# Mutational analysis of a nanobody against an HNH endonuclease motif protein

The surface covered by the nanobody is made of two stretches of the target, a central segment of helix and loop and the end of the C-terminal helix with its short tail. It mixes aromatic and aliphatic side chains with charged groups. The target is an HNH endonuclease signature motif containing protein from Eubacteriales, and the sequence used may be a single domain of it.

Target sequence: MKKICPRCNRRLVSVSKKYCEVCEAKVNDRHKEYKKYRTDDKEQRFYSDPVWRCKRDKIKYLDNGYCLSCLDKHDIKSMDTVHHIVELKEDWNKRFDKDNLISLCESCHQVVHYKYKTIDKEQTQNELKAILRKFRDE

Starting nanobody sequence: ELQLVESGGGLVQAGGSLTVSCAASGFISSAILYHWSRQAPGKERELVATISNDGSIYYADTVKGRFTISRDNAKNTLYLQMNSLKPEDTAMYYCARIVRRRRLRVYWGQGTQVTVSG

Backbone model:
Amino acid sequence: MKKICPRCNRRLVSVSKKYCEVCEAKVNDRHKEYKKYRTDDKEQRFYSDPVWRCKRDKIKYLDNGYCLSCLDKHDIKSMDTVHHIVELKEDWNKRFDKDNLISLCESCHQVVHYKYKTIDKEQTQNELKAILRKFRDE
Amino acid sequence: ELQLVESGGGLVQAGGSLTVSCAASGFISSAILYHWSRQAPGKERELVATISNDGSIYYADTVKGRFTISRDNAKNTLYLQMNSLKPEDTAMYYCARIVRRRRLRVYWGQGTQVTVSG
Repeated sequence: MKKICPRCNRRLVSVSKKYCEVCEAKVNDRHKEYKKYRTDDKEQRFYSDPVWRCKRDKIKYLDNGYCLSCLDKHDIKSMDTVHHIVELKEDWNKRFDKDNLISLCESCHQVVHYKYKTIDKEQTQNELKAILRKFRDE
Repeated sequence: ELQLVESGGGLVQAGGSLTVSCAASGFISSAILYHWSRQAPGKERELVATISNDGSIYYADTVKGRFTISRDNAKNTLYLQMNSLKPEDTAMYYCARIVRRRRLRVYWGQGTQVTVSG
């Protein structure tokens, strides 16, 4: 038993289905795009929040404005950003953990993101955590 | 507060040798890293040599085999022995000390000039 798809009013579909295959694909595409917009908005609000700016400034203070990845290579260079080792979309609950936040120069930050994307995310995260232990612990 | 003062710079002929020193005074604490760098006019500061607190030593490729870093804990002094000097070694030489004291701290000296004529 078939019915006309209630979304497009063109294709026949089994009465057990909600939409035809074409309309189901379009609904799924909107769900993907909606999730992407929600994630971007959530992260944008986080980075604009004064609470984050306060935490970021505390991290800069702990690291004295230096790139810790450069210091681990014995080079003394200024930081440009505070990086989340476990990214916001991986674990939102770690967004304010000082043990998840590291000061990096832009060059090192780009290298870290390259490594995250290509093959070695967990290993890179473990390396960054080891750098924190070297320079921050009592 | 910890203060670092470099000395021993000067004019030297190419192929010659020179030792620069970095004396620490004031509040003395152990360091994670003892550091020499240099800056030539119009160039970025570059790493020359380091000693880690465990005694590990690093040299930049441009000076490896010619320069020797050392320290004397009793005198709180860091040294850089420079041999086979070249005109391109001409720079202001800076020492630094990286310490962990409640937080990360980096102390710099004011520099000593090394000029290699040639």

All structures, and all effects of mutations on binding, are computed rather than measured.

In the starting model, the binder's third complementarity-determining region (CDR3) spans both stretches. Binder Arg103 and Leu104 hydrogen-bond to the backbone of target Tyr61 and Leu62, respectively, while binder Arg100 reaches the backbone of target Lys134 and Asp137. The target loop bearing His74 and Ile76 meets both CDR and framework residues. Each round is compared with the baseline, the best design up to that point.

## Round 1: L104Y

The CDR3 mutation L104Y is predicted to be severely damaging. Binder Leu104 pairs its backbone with that of target Leu62 and rests against target Asp63, Tyr66, Leu71 and Phe135. The tyrosine variant cannot be placed reliably, so it is only an inference that a longer, rigid side chain with a polar tip fits poorly in this largely hydrophobic site. Leucine stays.

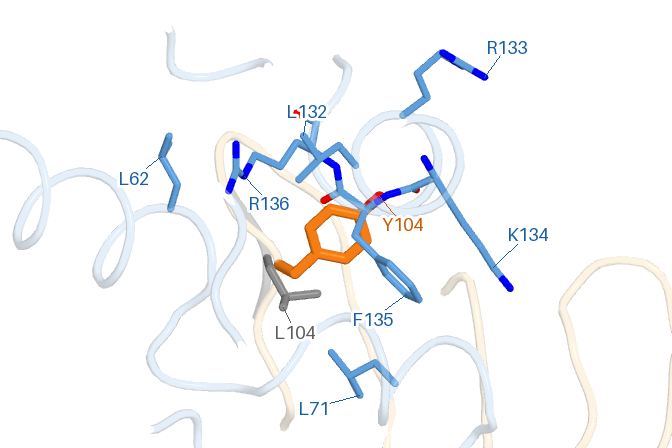
L104Y overlaid on the earlier pose, with the old side chain in gray, the new one in orange and target residues, including Leu62, Leu71 and Phe135, in blue. Dashes in these pictures mark polar contacts in a single prediction; some don't hold up in repeat predictions, and the text doesn't count them.

## Round 2: R105V

With R105V, also in CDR3, the design ranks lower. Arginine and valine both merely graze target Asn64, so direct contacts do not explain the result. The lost charge or an altered loop conformation may contribute, and the baseline is unchanged.

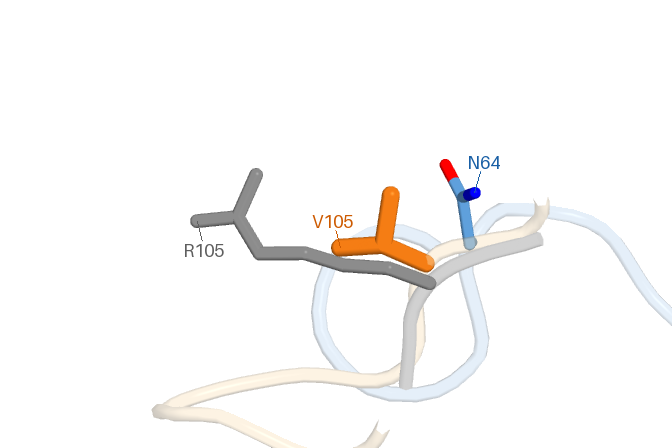
R105V beside target Asn64.

## Round 3: R103N

R103N is computed to be unfavorable and is dropped. Like arginine, asparagine lies against target Tyr61 and Leu62 and bonds to the Tyr61 backbone, but the hydrogen bonds to the side chains of target Tyr61 and Asn64 disappear. Binder Leu104 also loses contact with target Tyr66. Asparagine is probably too short to span the groups that arginine reaches.

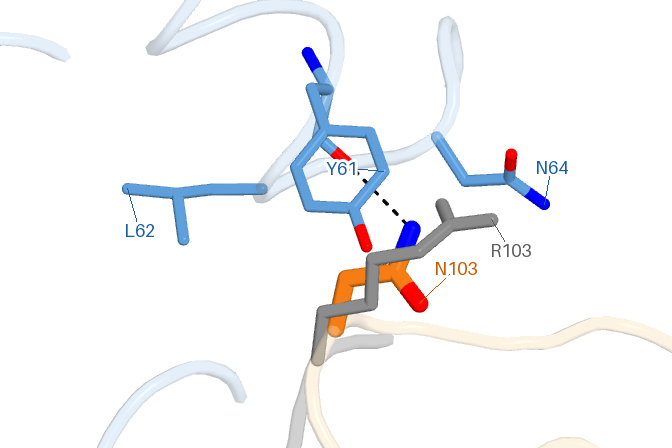
R103N with target Tyr61, Leu62 and Asn64.

## Round 4: S52L

In CDR2, S52L is predicted to be advantageous, and the variant becomes the baseline. Serine hardly reaches target His74, whereas leucine packs against target Asp72, His74 and Phe135, plausibly filling a gap between the two stretches.

The surrounding contacts shift as well. Binder Asp54 gains a salt bridge to target Lys134, and target His74 gains a hydrogen bond from binder Ser56 and packing from binder Tyr58. In exchange, that histidine loses its packing with binder Leu33 and Leu47 and its backbone hydrogen bond to binder His35.

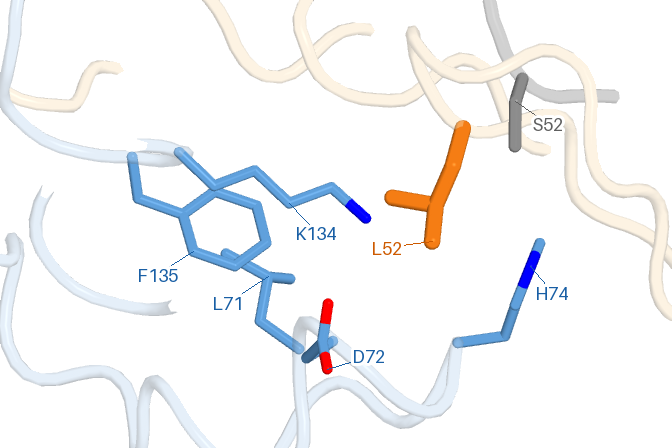
S52L among target residues including Asp72, His74 and Phe135.

## Round 5: I32L

The CDR1 mutation I32L ranks far lower than the new baseline and is discarded. Both isomers lie against target Phe135, leaving the size of the loss unexplained by contacts. Isoleucine branches closer to the backbone, which may help to shape the loop or its fit to the ring.

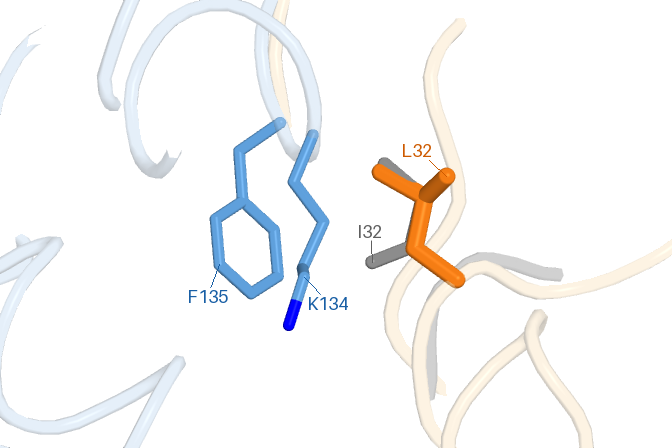
I32L next to target Lys134 and Phe135.

## Round 6: L104Y

Repeated in the presence of S52L, L104Y is again computed to be highly unfavorable. Binder Leu104 here retains its backbone bond to target Leu62 and its contact with target Asp63, while the variant has no dependable binding mode. The apparent intolerance of tyrosine thus persists after the interface has shifted.

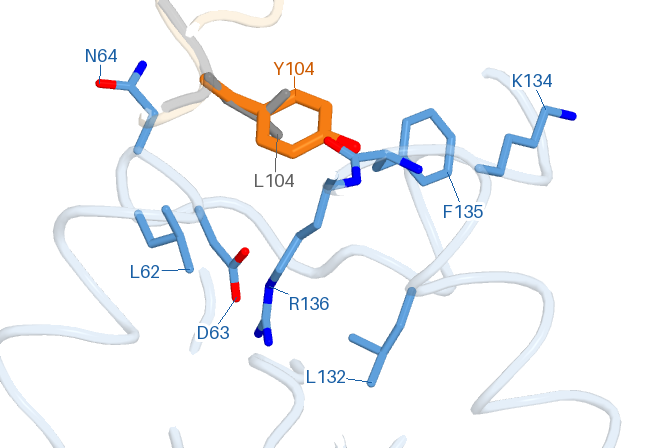
L104Y overlaid on the earlier pose, near target Leu62, Asp63 and Phe135.

## Round 7: T50Q

T50Q is predicted to be strongly damaging. Binder Thr50, in CDR2, both hydrogen-bonds to target His74 and packs against it. With glutamine the modelled complex becomes uncertain. Although glutamine can also form hydrogen bonds, its extra length may put the polar group out of register with the histidine. Threonine is kept.

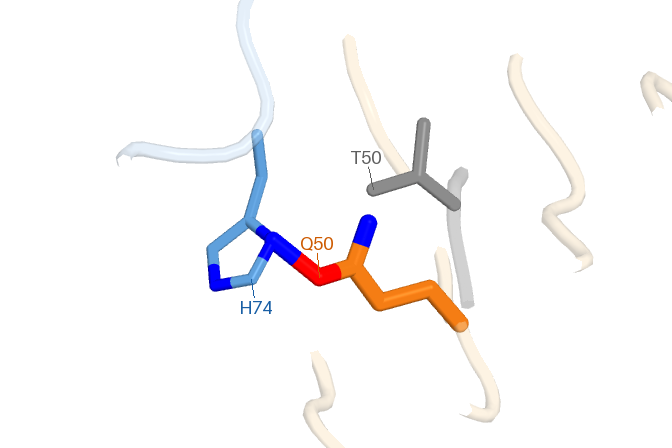
T50Q beside target His74.

## Round 8: I32L+L52Y+Y58W

The combination I32L+L52Y+Y58W ranks far lower and is set aside. In the baseline, binder Ile32 contacts target Phe135, binder Leu52 contacts target Asp72, His74 and Phe135, and binder Tyr58 contacts target His74. No trustworthy arrangement emerges for the variant. I32L was very damaging alone and could suffice to explain this, but the effects of its companions cannot be separated.

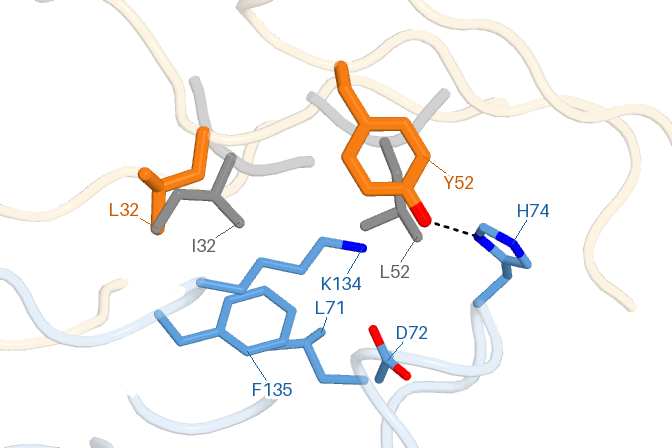
L52Y and I32L with target residues including Asp72, His74 and Phe135.

## Round 9: I57T+R105V+V106E

Together, I57T+R105V+V106E are computed to be very unfavorable, so the baseline stands. Binder positions 57 and 105 remain at the fringes of target His74 and Asn64, respectively. Binder Glu106 hydrogen-bonds to target Tyr66, against which valine had packed. Meanwhile, binder Leu52 loses target Asp72 and Phe135, and binder Asp54 loses its salt bridge to target Lys134. These CDR2 losses may underlie the result, although they cannot be traced to one mutation.

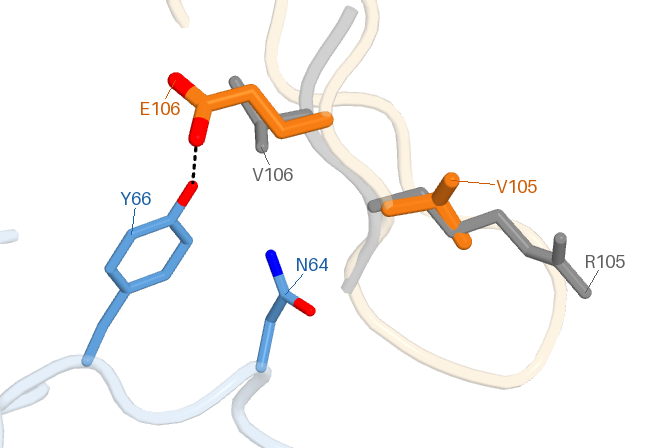
V106E and R105V with target Asn64 and Tyr66.

## Round 10: Y58W

On its own, Y58W ranks higher and joins S52L in the baseline. Tryptophan lies against target His74 as tyrosine did, and binder Leu47, in the framework, gains contact with target Ile76. The benefit may come from a better seating of this target loop. Round 8 therefore contained a useful mutation within a damaging combination.

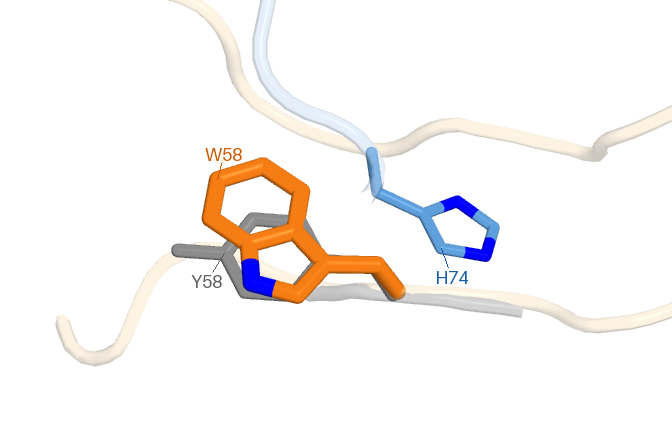
Y58W beside target His74.

## Round 11: W58Y+I98V+V106T

W58Y+I98V+V106T is predicted to be severely damaging and is not adopted. Beforehand, binder Trp58 rests on target His74, binder Ile98 rests on target Tyr66, and binder Val106 only brushes target Asn64 and Tyr66. The variant's placement is too uncertain to assign contacts. Reverting position 58 presumably gives up the previous gain, and shortening position 98 may loosen packing, but the individual shares are unknown.

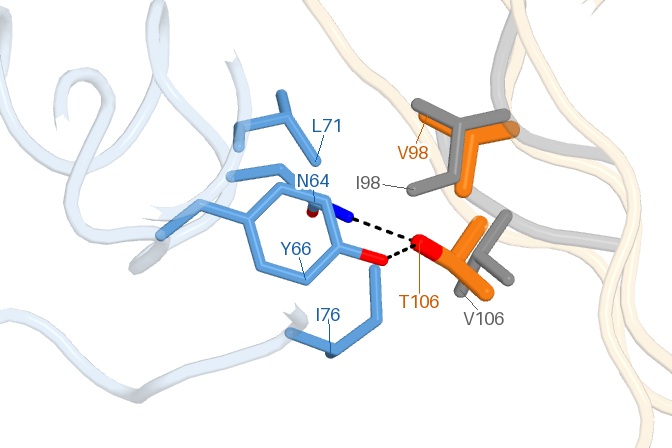
I98V and V106T with target Asn64, Tyr66, Leu71 and Ile76.

## Round 12: R102G+R105V+V106E

The CDR3 combination R102G+R105V+V106E is computed to be favorable, and all three mutations are carried forward. Binder Arg102 has only marginal contact with target Leu62 and Glu138, whereas the glycine backbone hydrogen-bonds to Glu138. Binder Glu106 bonds to target Tyr66, binder Val105 stays peripheral to target Asn64, and binder Arg100 gains a bond to the backbone of target Phe135.

Glycine's flexibility may let the loop settle against the target's tail. It cannot take sole credit, however, because round 9, which shares the other two mutations, also included I57T and lacked Y58W.

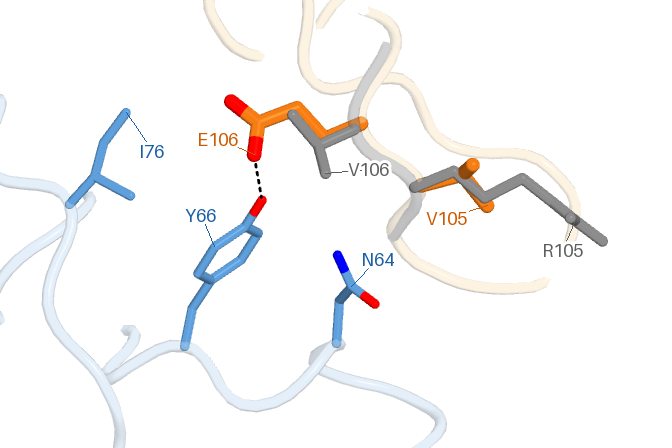
V106E and R105V near target Asn64, Tyr66 and Ile76.

## Round 13: L33N

With L33N in CDR1, the design ranks far lower. Binder Leu33 now packs against target Leu71, and the asparagine variant yields no convincing complex. A polar amide is probably a poor partner for this aliphatic side chain, since it would shed water without gaining a hydrogen bond from it. Leucine remains.

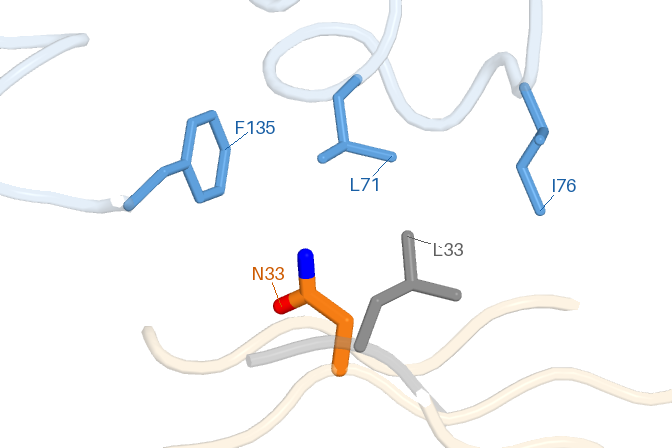
L33N overlaid on the earlier pose, with target Leu71, Ile76 and Phe135.

## Round 14: W58N

W58N is predicted to be tolerated, ranking about level with the baseline, which keeps tryptophan. The much smaller asparagine still packs against target His74. A large aromatic ring therefore seems unnecessary in this background, which cautions against attributing the gain in round 10 to size alone.

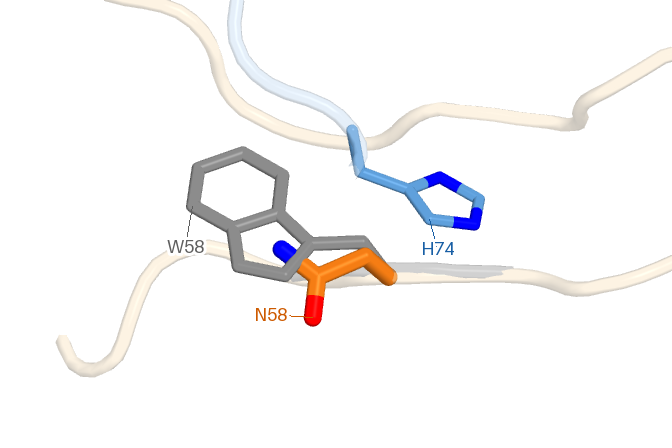
W58N beside target His74.

## Round 15: T50Q+N53W+L104Y

The triple mutation T50Q+N53W+L104Y is computed to be highly unfavorable and is discarded. The original residues hydrogen-bond to target His74, the Lys134 backbone and the Leu62 backbone, respectively, and the variant cannot be positioned with confidence. Since T50Q and L104Y were each very damaging alone, little can be learned about tryptophan at binder position 53.

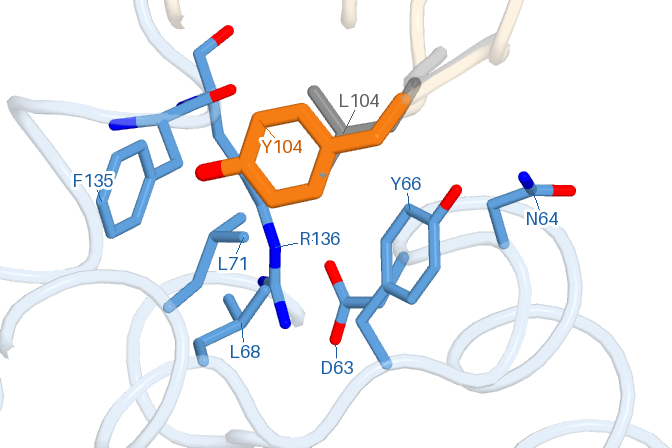
L104Y overlaid on the earlier pose, near target Asp63, Tyr66, Leu71 and Phe135.

## Round 16: N53D

N53D leaves the ranking essentially unchanged, and asparagine is retained. Binder Asn53 hydrogen-bonds to the backbone of target Lys134, a residue that aspartate scarcely contacts. Binder Asp54 stops packing against that lysine. Binder Arg100 trades its bond to the backbone of target Phe135 for packing on the same residue and loses its packing with target Glu138. The interface appears able to absorb these rearrangements.

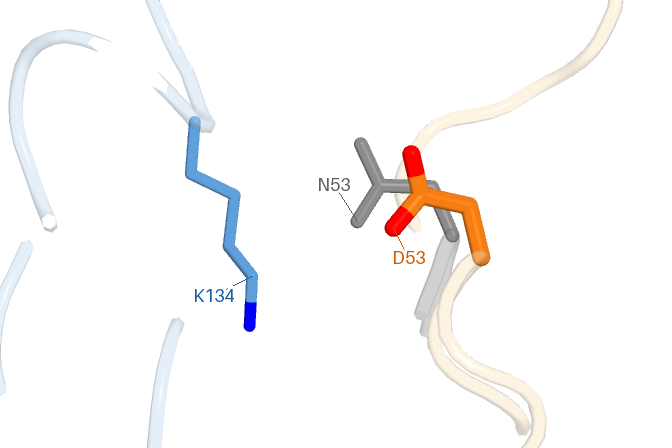
N53D beside target Lys134.

## Round 17: N53I

N53I is likewise predicted to be tolerated, without displacing the baseline. Isoleucine replaces the hydrogen bond with packing against target Lys134. Binder Leu33 and Asp54 lose their packing with target Leu71 and Lys134, respectively, and binder Arg100 loses its bond to the backbone of target Phe135. Because amide, acidic and aliphatic side chains rank alike, the hydrogen bond from position 53 seems dispensable.

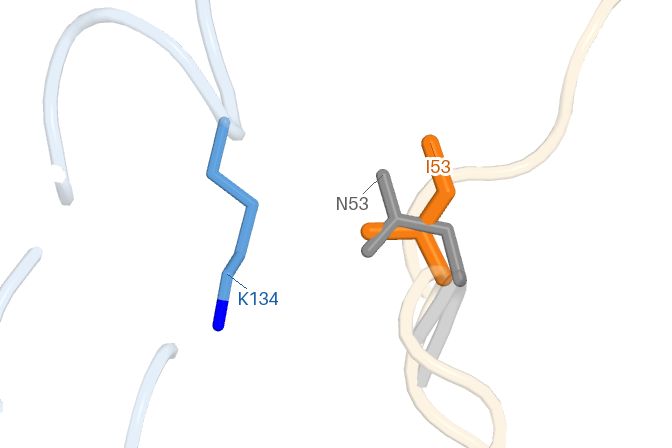
N53I beside target Lys134.

## The resulting design: S52L+Y58W+R102G+R105V+V106E

The best design is the baseline established in round 12. It ranks far higher than the starting nanobody, and its interface is predicted with confidence.

Final sequence: ELQLVESGGGLVQAGGSLTVSCAASGFISSAILYHWSRQAPGKERELVATILNDGSIWYADTVKGRFTISRDNAKNTLYLQMNSLKPEDTAMYYCARIVRRGRLVEYWGQGTQVTVSG

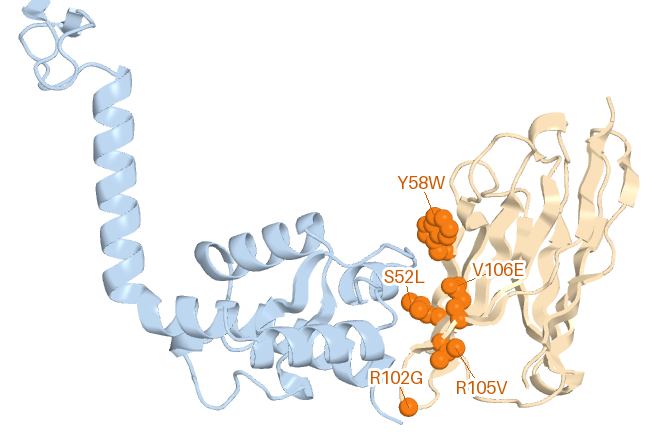
The final complex, with the target in pale blue, the binder in pale orange and the side chains that differ from the start as orange spheres.

## What the target wants from a binder

Around target His74, the predictions favor a short hydrogen-bonding threonine at binder position 50 and a leucine at 52 that also reaches target Asp72 and Phe135. Binder Ser56 and Asp54 add polar contacts, although neither was varied. Binder position 58 accepts tryptophan or asparagine, and position 53 accepts asparagine, aspartate or isoleucine. In CDR1, the preference is for Ile32, against target Phe135, and a hydrophobic Leu33. The latter may partly support the nanobody's own structure, since its contact with target Leu71 can be lost at little predicted cost.

In CDR3, the predictions favor the long reach of Arg103 toward target Tyr61 and Asn64, with Leu104 pairing against the target backbone and the unvaried Arg100 holding the target's tail. Binder Gly102, Val105 and Glu106 are supported only as a set.

The binder mutations to avoid, on this computed evidence, are L104Y, T50Q, I32L and L33N above all, followed by R103N and by R105V in isolation.